The target was a PA14 domain-containing protein from Ferrovibrio sp., possibly a single domain of the full protein. The site was made mostly of loops, with a few helix and strand residues, and mixed prolines, alanines and tryptophans with polar groups.

Target sequence: MLTSMRRMLAGLLLAGGLAACAAQQEAAAPAGPPQPANPQPTATQLSPGLTPLYFIATLDHVDNMPRNAAELAKGRRGPAILQLDVESGSGRMWDSQAAEGFAVHMTGLIQLEAGIYRFAAFSNDGIRITIDRTRVVDDPSVHAGQMSPVTEVRISEPAWYPITVQYFQKRGTAALKFYWQPPGAGGLMLVPAAALAHLPAR

The binder was a nanobody that started as: QLQLVESGGGLVQAGGSMRLSCAASGFLPGNTLGWHRQAPGKQRELVAKIRYVRIYYDDSVKGRFTISRDNTKNTVYLQMNSLKVEDTAVYYCAAIYRGGSDSTTYWGQGTQVTVSS

A model of the two together, with the target as the first chain:
């Protein structure tokens, strides 16, 4: 049958149920391409990896993670995470100090060239990765290990860009692998440790 | 601290091949590695560089030299084929950072390549 979703949507020519589908708004247009960090760091200002904050929490969705300043201040800081390339059968990852029921909020910088990138992540459980104000990975619910949808992003200039990673694991095994396809690359590849950095707090 | 260590230089006959290696240790911001060379009496010149998947070659070496990178070892290679006497130089590994107004190049100590006729 179907074209049935299209017929159910267009077939609300036949019925009023399309009001529910029409009420599903398009997301607001993006504010434009991601903006570089300002000021740009010098080589000596950079430290490798992303800065993590850990939380003990049983979550179902990234939207339930801590995200405002007061909530984030309650997080436990750990050593920098140099690369997002981990699978764990026990669930314990990085410095989580828990095998399950934890979240990690990471911040720092990612180095990008100008051009079209594709991004994805393999994760168990939910993941969201944001560059400046653009969600480049969004697979935010509880799920077994799976690859996120691929997101294409235009980068207007070579620079370091702000990046935020929101990850949680509810139960069982855990995984996070972050992939990109830089301009001119033949396919997705792991984002290398050299592309991730942070500015030390001071 | 970033260190760059070259290896693989030496003497080779014209028409021969040689592979240079450069191991980078420490934090490498900017993720650009490359090779420069300095022939006797000449200025140091860029030969090839690689940043992620983007590669540049100087016209004098296109088709004969191949740059490659092993990110798991943080090592860059220069495969030099069909060598000519004109390729004789000290070859330097370089790491290149460009960020805002900051422009910094880190150099290895160099390795001699001598091509005999």
């Amino acid at each position: 049958m179907l074209t049935s979703m299209r017929r159910m949507l267009a077939g609300l020519l036949l019925a009023g149920g399309l009001a529910a589908c029409a009420a599903q708004q398009e997301a607001a247009a993006p504010a434009g391409p991601p903006q570089p960090a300002n000021p740009q760091p010098t080589a000596t200002q950079l430290s490798p990896g992303l800065t993590p904050l850990y939380f003990i929490a049983t979550l179902d969705h990234v939207d339930n993670m801590p995200r405002n300043a007061a909530e984030l201040a309650k997080g436990r800081r750990g050593p920098a995470i140099l690369q997002l390339d981990v699978e764990s059968g026990s669930g314990r990852m990085w410095d989580s100090q828990a095998a399950e029921g934890f979240a990690v909020h990471m911040t720092g910088l990612i180095q990008l060239e100008a051009g079209i990138y594709r991004f994805a992540a393999f994760s168990n459980d939910g993941i969201r990765i944001t560059i400046d104000r653009t969600r480049v990975v969004d697979d935010p619910s509880v799920h077994a290990g799976q690859m996120s949808p691929v997101t294409e992003v235009r980068i207007s200039e070579p620079a370091w860009y702000p990046i935020t990673v929101q990850y949680f694991q509810k139960r069982g095994t855990a995984a996070l692998k972050f992939y990109w396809q830089p301009p001119g690359a033949g396919g997705l590849m792991l984002v290398p440790a050299a592309a991730l950095a942070h500015l030390p707090a001071r | 601290q970033l260190q760059l260590v070259e290896s693989g230089g030496g003497l080779v006959q014209a028409g021969g091949s040689m592979r240079l290696s450069c191991a980078a240790s420490g934090f490498l911001p900017g993720n650009t590695l490359g090779w420069h060379r300095q022939a006797p009496g000449k200025q140091r010149e860029l030969v090839a560089k690689i940043r992620y998947v983007r590669i540049y070659y100087d016209d004098s070496v296109k088709g004969r030299f191949t740059i490659s990178r092993d990110n798991t070892k943080n090592t860059v290679y220069l495969q030099m084929n069909s060598l000519k006497v004109e390729d004789t130089a000290v070859y330097y590994c370089a790491a290149i950072y460009r960020g805002g107004s900051d422009s910094t190049t880190y150099w290895g100590q160099g390795t001699q390549v001598t091509v005999s006729s």

Every structure here was a computed model of the two proteins together, and every outcome a prediction rather than a measurement. Numbering runs sequentially along each chain, and all replacements were in the nanobody's binding loops, CDR1 to CDR3.

## Trial 1: Arg51→Lys + Gly100→Leu

Arg51 in CDR2 rested against the target's Glu113, while Gly100 in CDR3 grazed its Gln40. The predicted effect of replacing both was strongly negative, and no reliable binding arrangement emerged. Leucine may have crowded the loop, but the replacements were not tested separately.

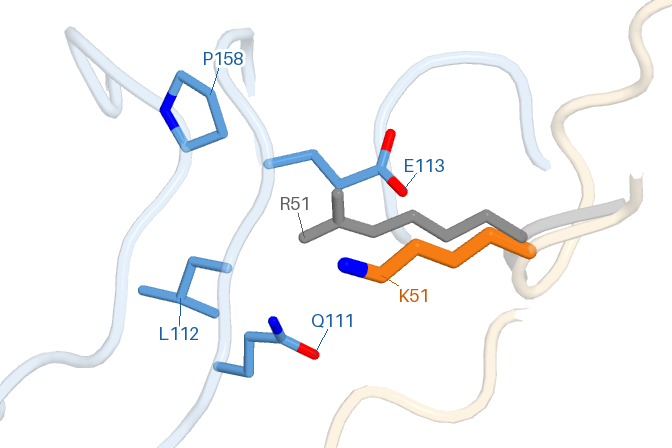
Arg51→Lys is shown near Gln111 and Glu113, with the old side chain gray, the new one orange and target residues blue. Here and below, any dashes link polar atoms that lie close in one sampled model; some don't hold up in repeat predictions, and the text doesn't count them.

## Trial 2: Tyr97→Trp + Asp102→Ser

In CDR3, Tyr97 hydrogen-bonded to the target's Trp160 and Pro41 backbone and touched Thr42, Ala43 and Leu46. The binder's Asp102 met Thr42 and bonded to the Ala43 backbone. This pair had a negative predicted effect. The modeled complex was too uncertain to show why.

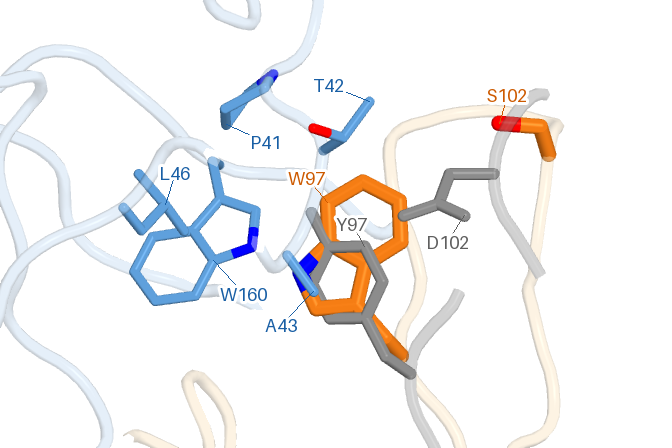
Tyr97→Trp + Asp102→Ser appears beside target Pro41, Thr42 and Trp160.

## Trial 3: Phe27→Leu

Phe27 in CDR1 lay across the target's Leu46, Ser47 and Pro48. With leucine, the predicted effect was strongly negative, so the starting design remained the best design so far. No dependable pose formed, but a broad ring plausibly covered this loop better than a branched side chain.

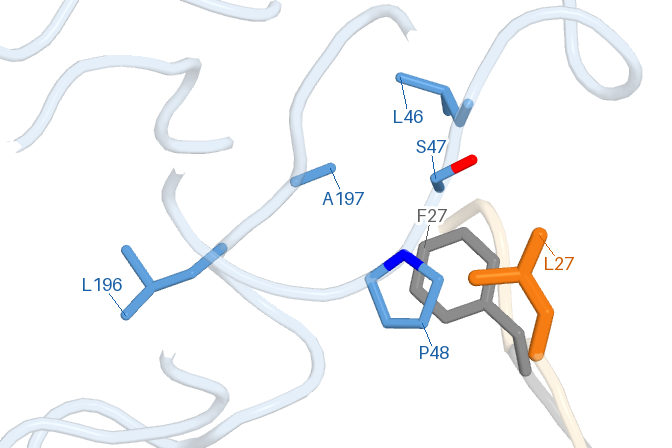
Phe27→Leu is drawn with target Leu46, Ser47 and Pro48.

## Trial 4: Val53→Ile + Asp102→Asn

Val53 in CDR2 touched the target's Ala185, and Asp102 contacted its Thr42 and Ala43 backbone. The predicted effect was positive, and both replacements were kept.

The longer Ile53 also reached target Met189. Asn102 stayed against Thr42 but now hydrogen-bonded to the Gln40 and Pro41 backbone, perhaps because an amide can donate hydrogen bonds that a carboxylate cannot. Either change could have driven the gain.

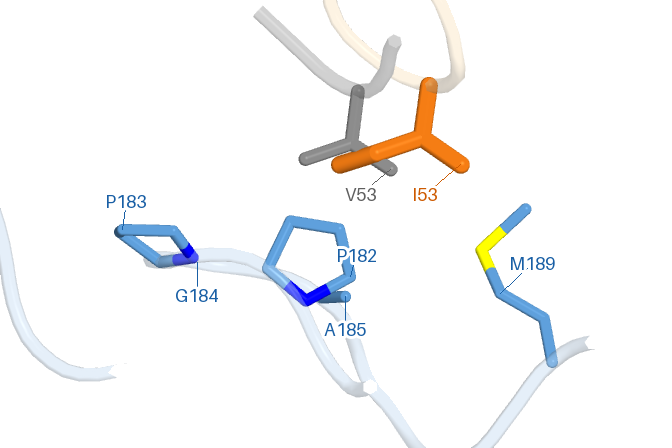
Val53→Ile is shown by target Ala185 and Met189.

## Trial 5: Phe27→Ala + Tyr52→Phe

Phe27 covered the target's Leu46 to Pro48, and Tyr52 in CDR2 sat against its Trp180, Pro192 and Ala195. Together, the replacements gave a negative predicted effect. Ala27 reached only Pro48, while Phe52 touched Glu113 and Trp180, suggesting a loss of nonpolar coverage at both patches.

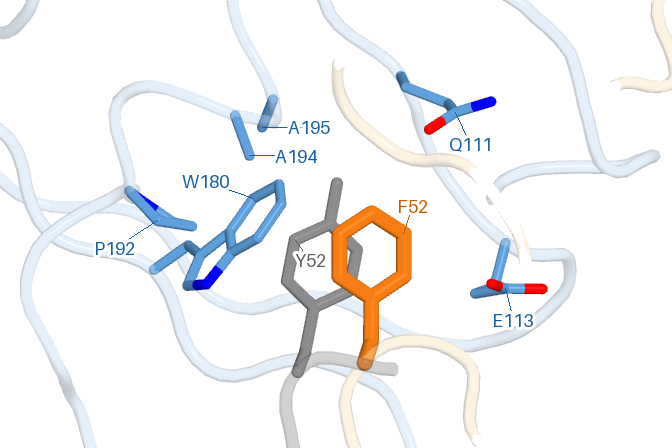
Tyr52→Phe appears among target Glu113, Trp180 and Pro192.

## Trial 6: Phe27→Trp + Arg51→Gln

Phe27 still lay on the target's Leu46 to Pro48, and Arg51 by now formed a salt bridge with its Glu113. The predicted effect came out positive, making this the best design so far.

Trp27 kept the old contacts and added Ala197, and the binder's Gly30 gained a backbone hydrogen bond to target Ala194. Gln51 only brushed Gln111 and Glu113. The wider ring may have outweighed the lost salt bridge, though neither replacement was isolated.

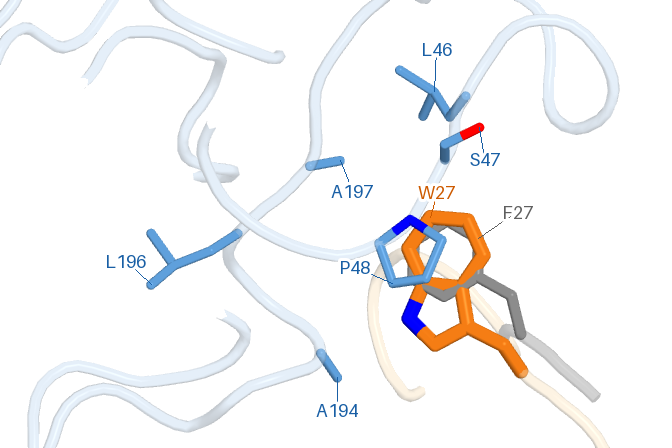
Phe27→Trp is drawn beside target Leu46, Pro48 and Ala197.

## Trial 7: Pro29→Leu + Gly30→Ser

Pro29 in CDR1 nestled against the target's Ala43, Leu46 and Trp160, while Gly30 bonded to its Ala194 backbone. A large negative predicted effect followed, with no trustworthy pose. Proline restricts a backbone and glycine permits unusual turns, so the loop's shape may have depended on either.

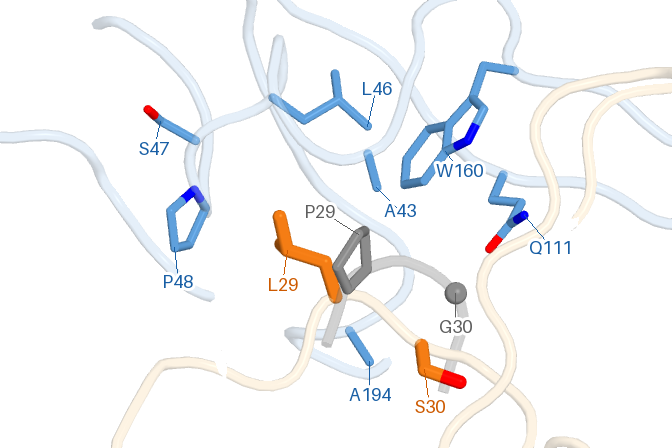
Pro29→Leu + Gly30→Ser is shown near target Leu46, Trp160 and Ala194.

## Trial 8: Arg54→Tyr

Arg54 in CDR2 made a salt bridge with the target's Glu113. Tyrosine had a positive predicted effect and was carried forward. It hydrogen-bonded to the backbone of target Pro183 instead. Surface salt bridges often contribute little because water competes for both charges, which may explain the favorable trade.

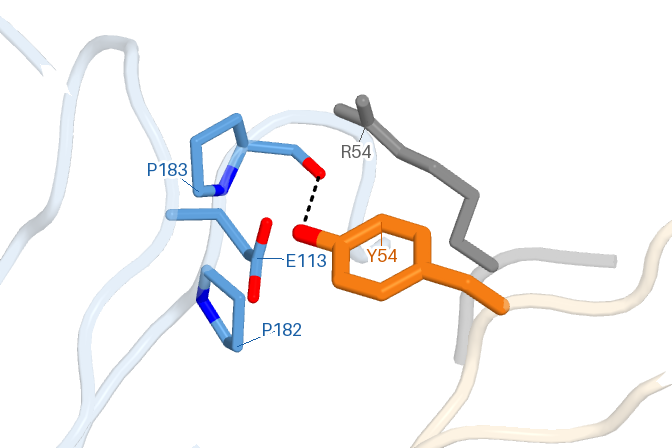
Arg54→Tyr appears with target Glu113, Pro182 and Pro183.

## Trial 9: Gly99→Met

Gly99 in CDR3 skimmed the target's Gln40, Pro41 and Trp160. Here the predicted effect was strongly negative. Met99 pressed against Gln40, Pro41 and Thr42, but the binder's Trp27 lost Leu46 and Ala197, and its Arg98 lost a backbone hydrogen bond to target Gln111. The added bulk apparently disturbed the fit elsewhere.

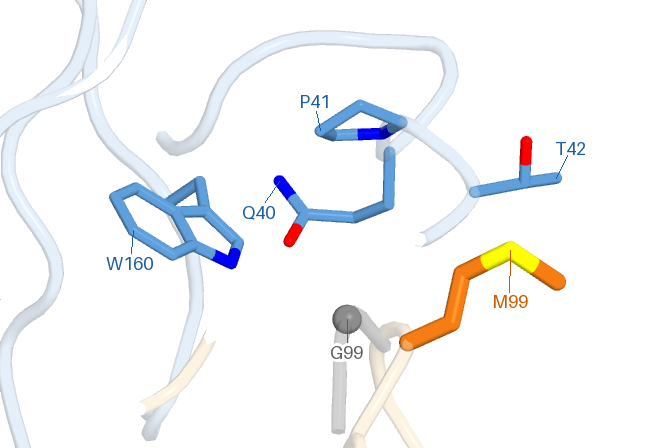
Gly99→Met is drawn near target Gln40, Pro41 and Thr42.

## Trial 10: Trp27→Arg + Tyr54→Gln

Trp27 spanned the target's Leu46 to Pro48 and Ala197, and Tyr54 bonded to its Pro183. Exchanging both produced a strongly negative predicted effect and left the pose unresolved. A charge probably suited the largely nonpolar patch poorly, though glutamine may also have contributed.

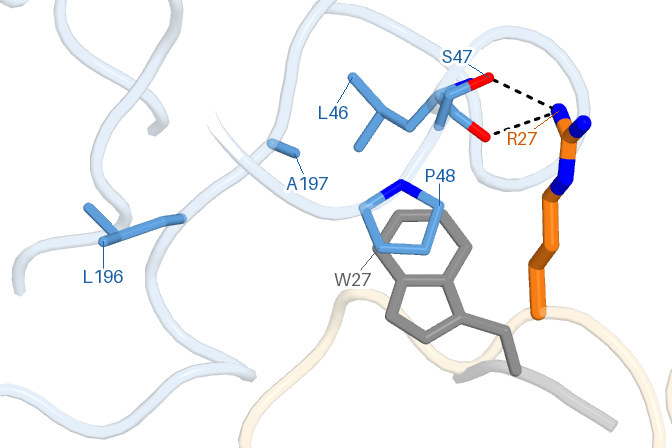
Trp27→Arg is shown beside target Leu46, Pro48 and Ala197.

## Trial 11: Tyr52→Phe + Ile53→Val

Tyr52 hydrogen-bonded to the target's Gln111 while touching Trp180, Pro192 and Ala195, and Ile53 met its Ala185 and Met189. The predicted effect was negative. Phe52 kept the packing but lacked the hydroxyl for Gln111, and Val53 lost Ala185. Either loss could have mattered.

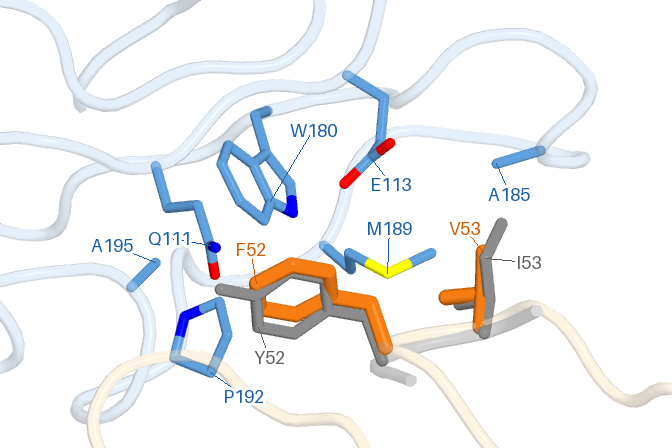
Tyr52→Phe + Ile53→Val appears near target Gln111, Trp180 and Met189.

## Trial 12: Gly30→Met + Tyr97→Trp

Gly30 bonded to the target's Ala194, and Tyr97 to its Pro41 and Trp160. For this pair, the predicted effect was negative. Met30 found contacts around Gln111 and Trp180, but Trp97 lost the Trp160 hydrogen bond. The nanobody shifted, possibly to accommodate the bulk, and its Pro29 left Ala43 and Leu46.

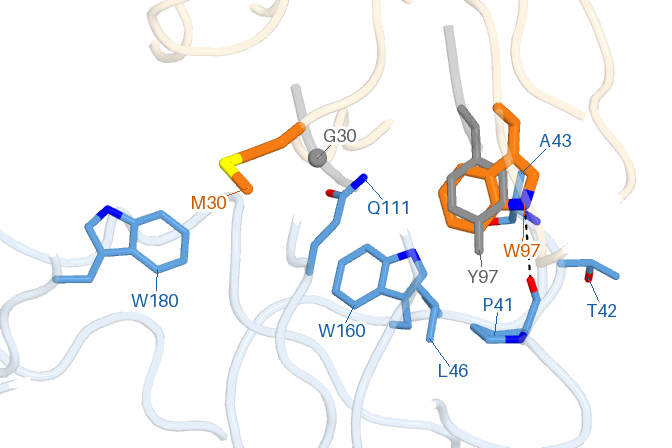
Gly30→Met + Tyr97→Trp is drawn with target Pro41, Gln111 and Trp160.

## Trial 13: Tyr52→Thr

Tyr52 linked the target's Gln111 with the patch of Trp180, Pro192 and Ala195. Threonine's predicted effect was negative. It made only glancing contact with Glu113 and Trp180, suggesting that a hydroxyl was not enough without the ring's reach.

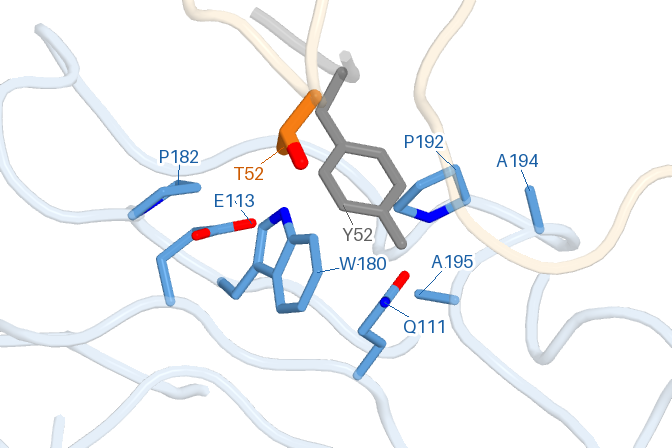
Tyr52→Thr is shown among target Gln111, Trp180 and Pro192.

## Trial 14: Ile53→Val + Tyr54→Lys

Ile53 leaned on the target's Ala185 and Met189, and Tyr54 bonded to its Pro183. The replacements brought a negative predicted effect. Val53 kept both contacts and added Pro182, whereas Lys54 hardly reached Glu113 or Pro183. The lost hydrogen bond was a plausible but unproven cause.

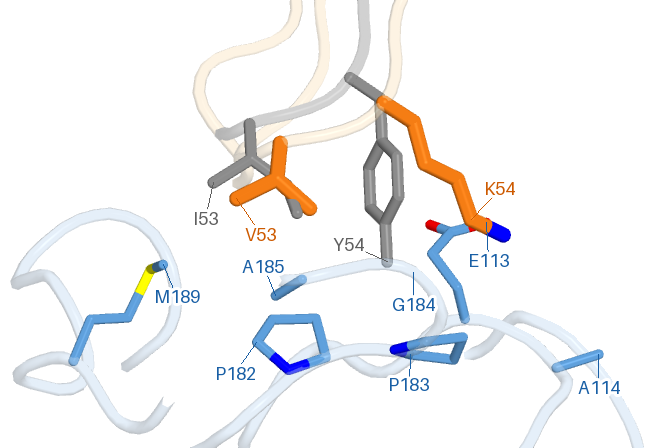
Ile53→Val + Tyr54→Lys appears by target Pro183, Ala185 and Met189.

## Trial 15: Trp27→Leu + Tyr97→Phe

Trp27 covered the target's Leu46 to Pro48 and Ala197, while Tyr97 bonded to its Pro41 and Trp160. The combined predicted effect was negative. Leu27 touched only Pro48 and Leu82, and Phe97 preserved the packing without the hydrogen bonds. The binder's Asn102 also lost its bonds, so both loops may have suffered.

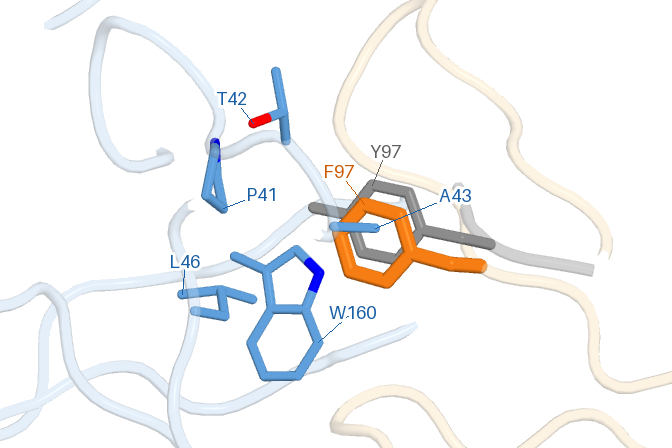
Tyr97→Phe is drawn near target Pro41, Leu46 and Trp160.

## Trial 16: Tyr52→Phe + Asn102→Ser

Tyr52 bonded to the target's Gln111 beside Trp180, and Asn102 to its Gln40 and Pro41 backbone. Changing them had a negative predicted effect. Phe52 retained only Pro192 and Ala195, and Ser102, probably too short, made no lasting contact.

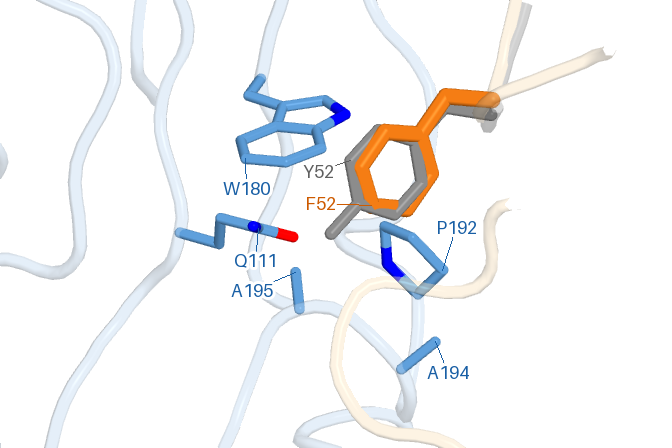
Tyr52→Phe is shown with target Gln111, Pro192 and Ala195.

## Trial 17: Asn31→Tyr + Arg98→Tyr

Asn31 in CDR1 touched the target's Ala194, and the backbone of Arg98 in CDR3 bonded to its Gln111. The predicted effect was heavily negative. The rings may have been hard to accommodate, but there was no credible pose to confirm this.

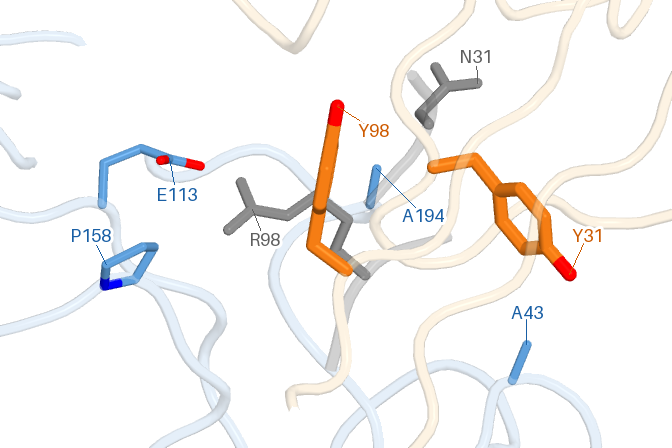
Asn31→Tyr + Arg98→Tyr appears near target Glu113, Pro158 and Ala194.

## Trial 18: Tyr52→Asn

Tyr52 engaged the target's Gln111, Trp180, Pro192 and Ala195. With asparagine, the predicted effect was negative. It merely grazed Trp180 and Pro182 and, like threonine, seemed too small to fill the space.

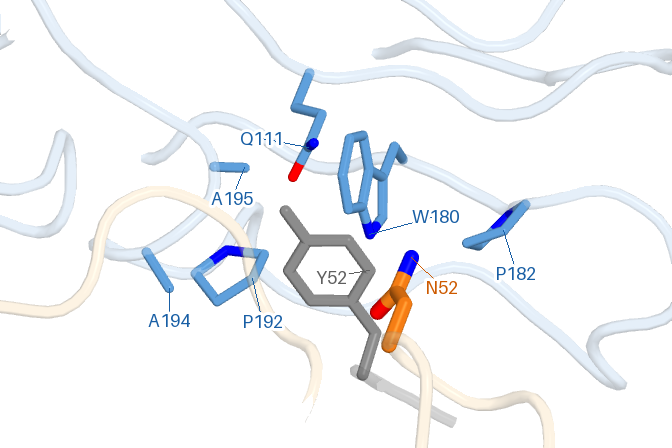
Tyr52→Asn is drawn beside target Gln111, Trp180 and Pro182.

## What the predictions favored

The best design overall carried Phe27→Trp + Arg51→Gln + Val53→Ile + Arg54→Tyr + Asp102→Asn. Relative to the start, the predicted effect was strongly positive, and the interface was modeled with confidence.

Final sequence: QLQLVESGGGLVQAGGSMRLSCAASGWLPGNTLGWHRQAPGKQRELVAKIQYIYIYYDDSVKGRFTISRDNTKNTVYLQMNSLKVEDTAVYYCAAIYRGGSNSTTYWGQGTQVTVSS

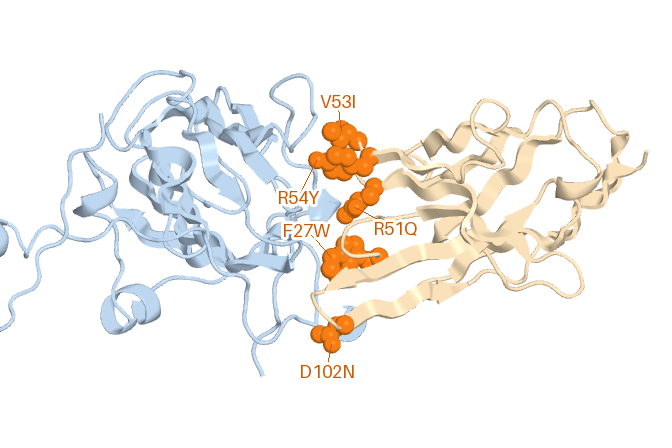
The final complex is shown with the target pale blue, the binder pale orange and the replaced side chains as orange spheres.

The predictions favored aromatic residues at the heart of the binder's interface. Position 27 did best with a broad ring over the target's Leu46 to Pro48 and Ala197. Positions 52 and 97 suited tyrosine, which combined packing with hydrogen bonds, the former to target Gln111 and the latter to Pro41 and Trp160.

Around them, the favored design used neutral side chains: isoleucine at 53 against the target's Ala185 and Met189, tyrosine at 54 and asparagine at 102 for the target backbone, and glutamine at 51, which ended up hydrogen-bonded to target Glu113. Only Tyr54's gain was shown on its own.

The predictions argued against shrinking the rings at binder positions 27 and 52 or adding bulk at Gly99. Paired replacements also cautioned, less conclusively, against altering Pro29, Gly30, Asn31, Tyr97, Arg98 or Gly100.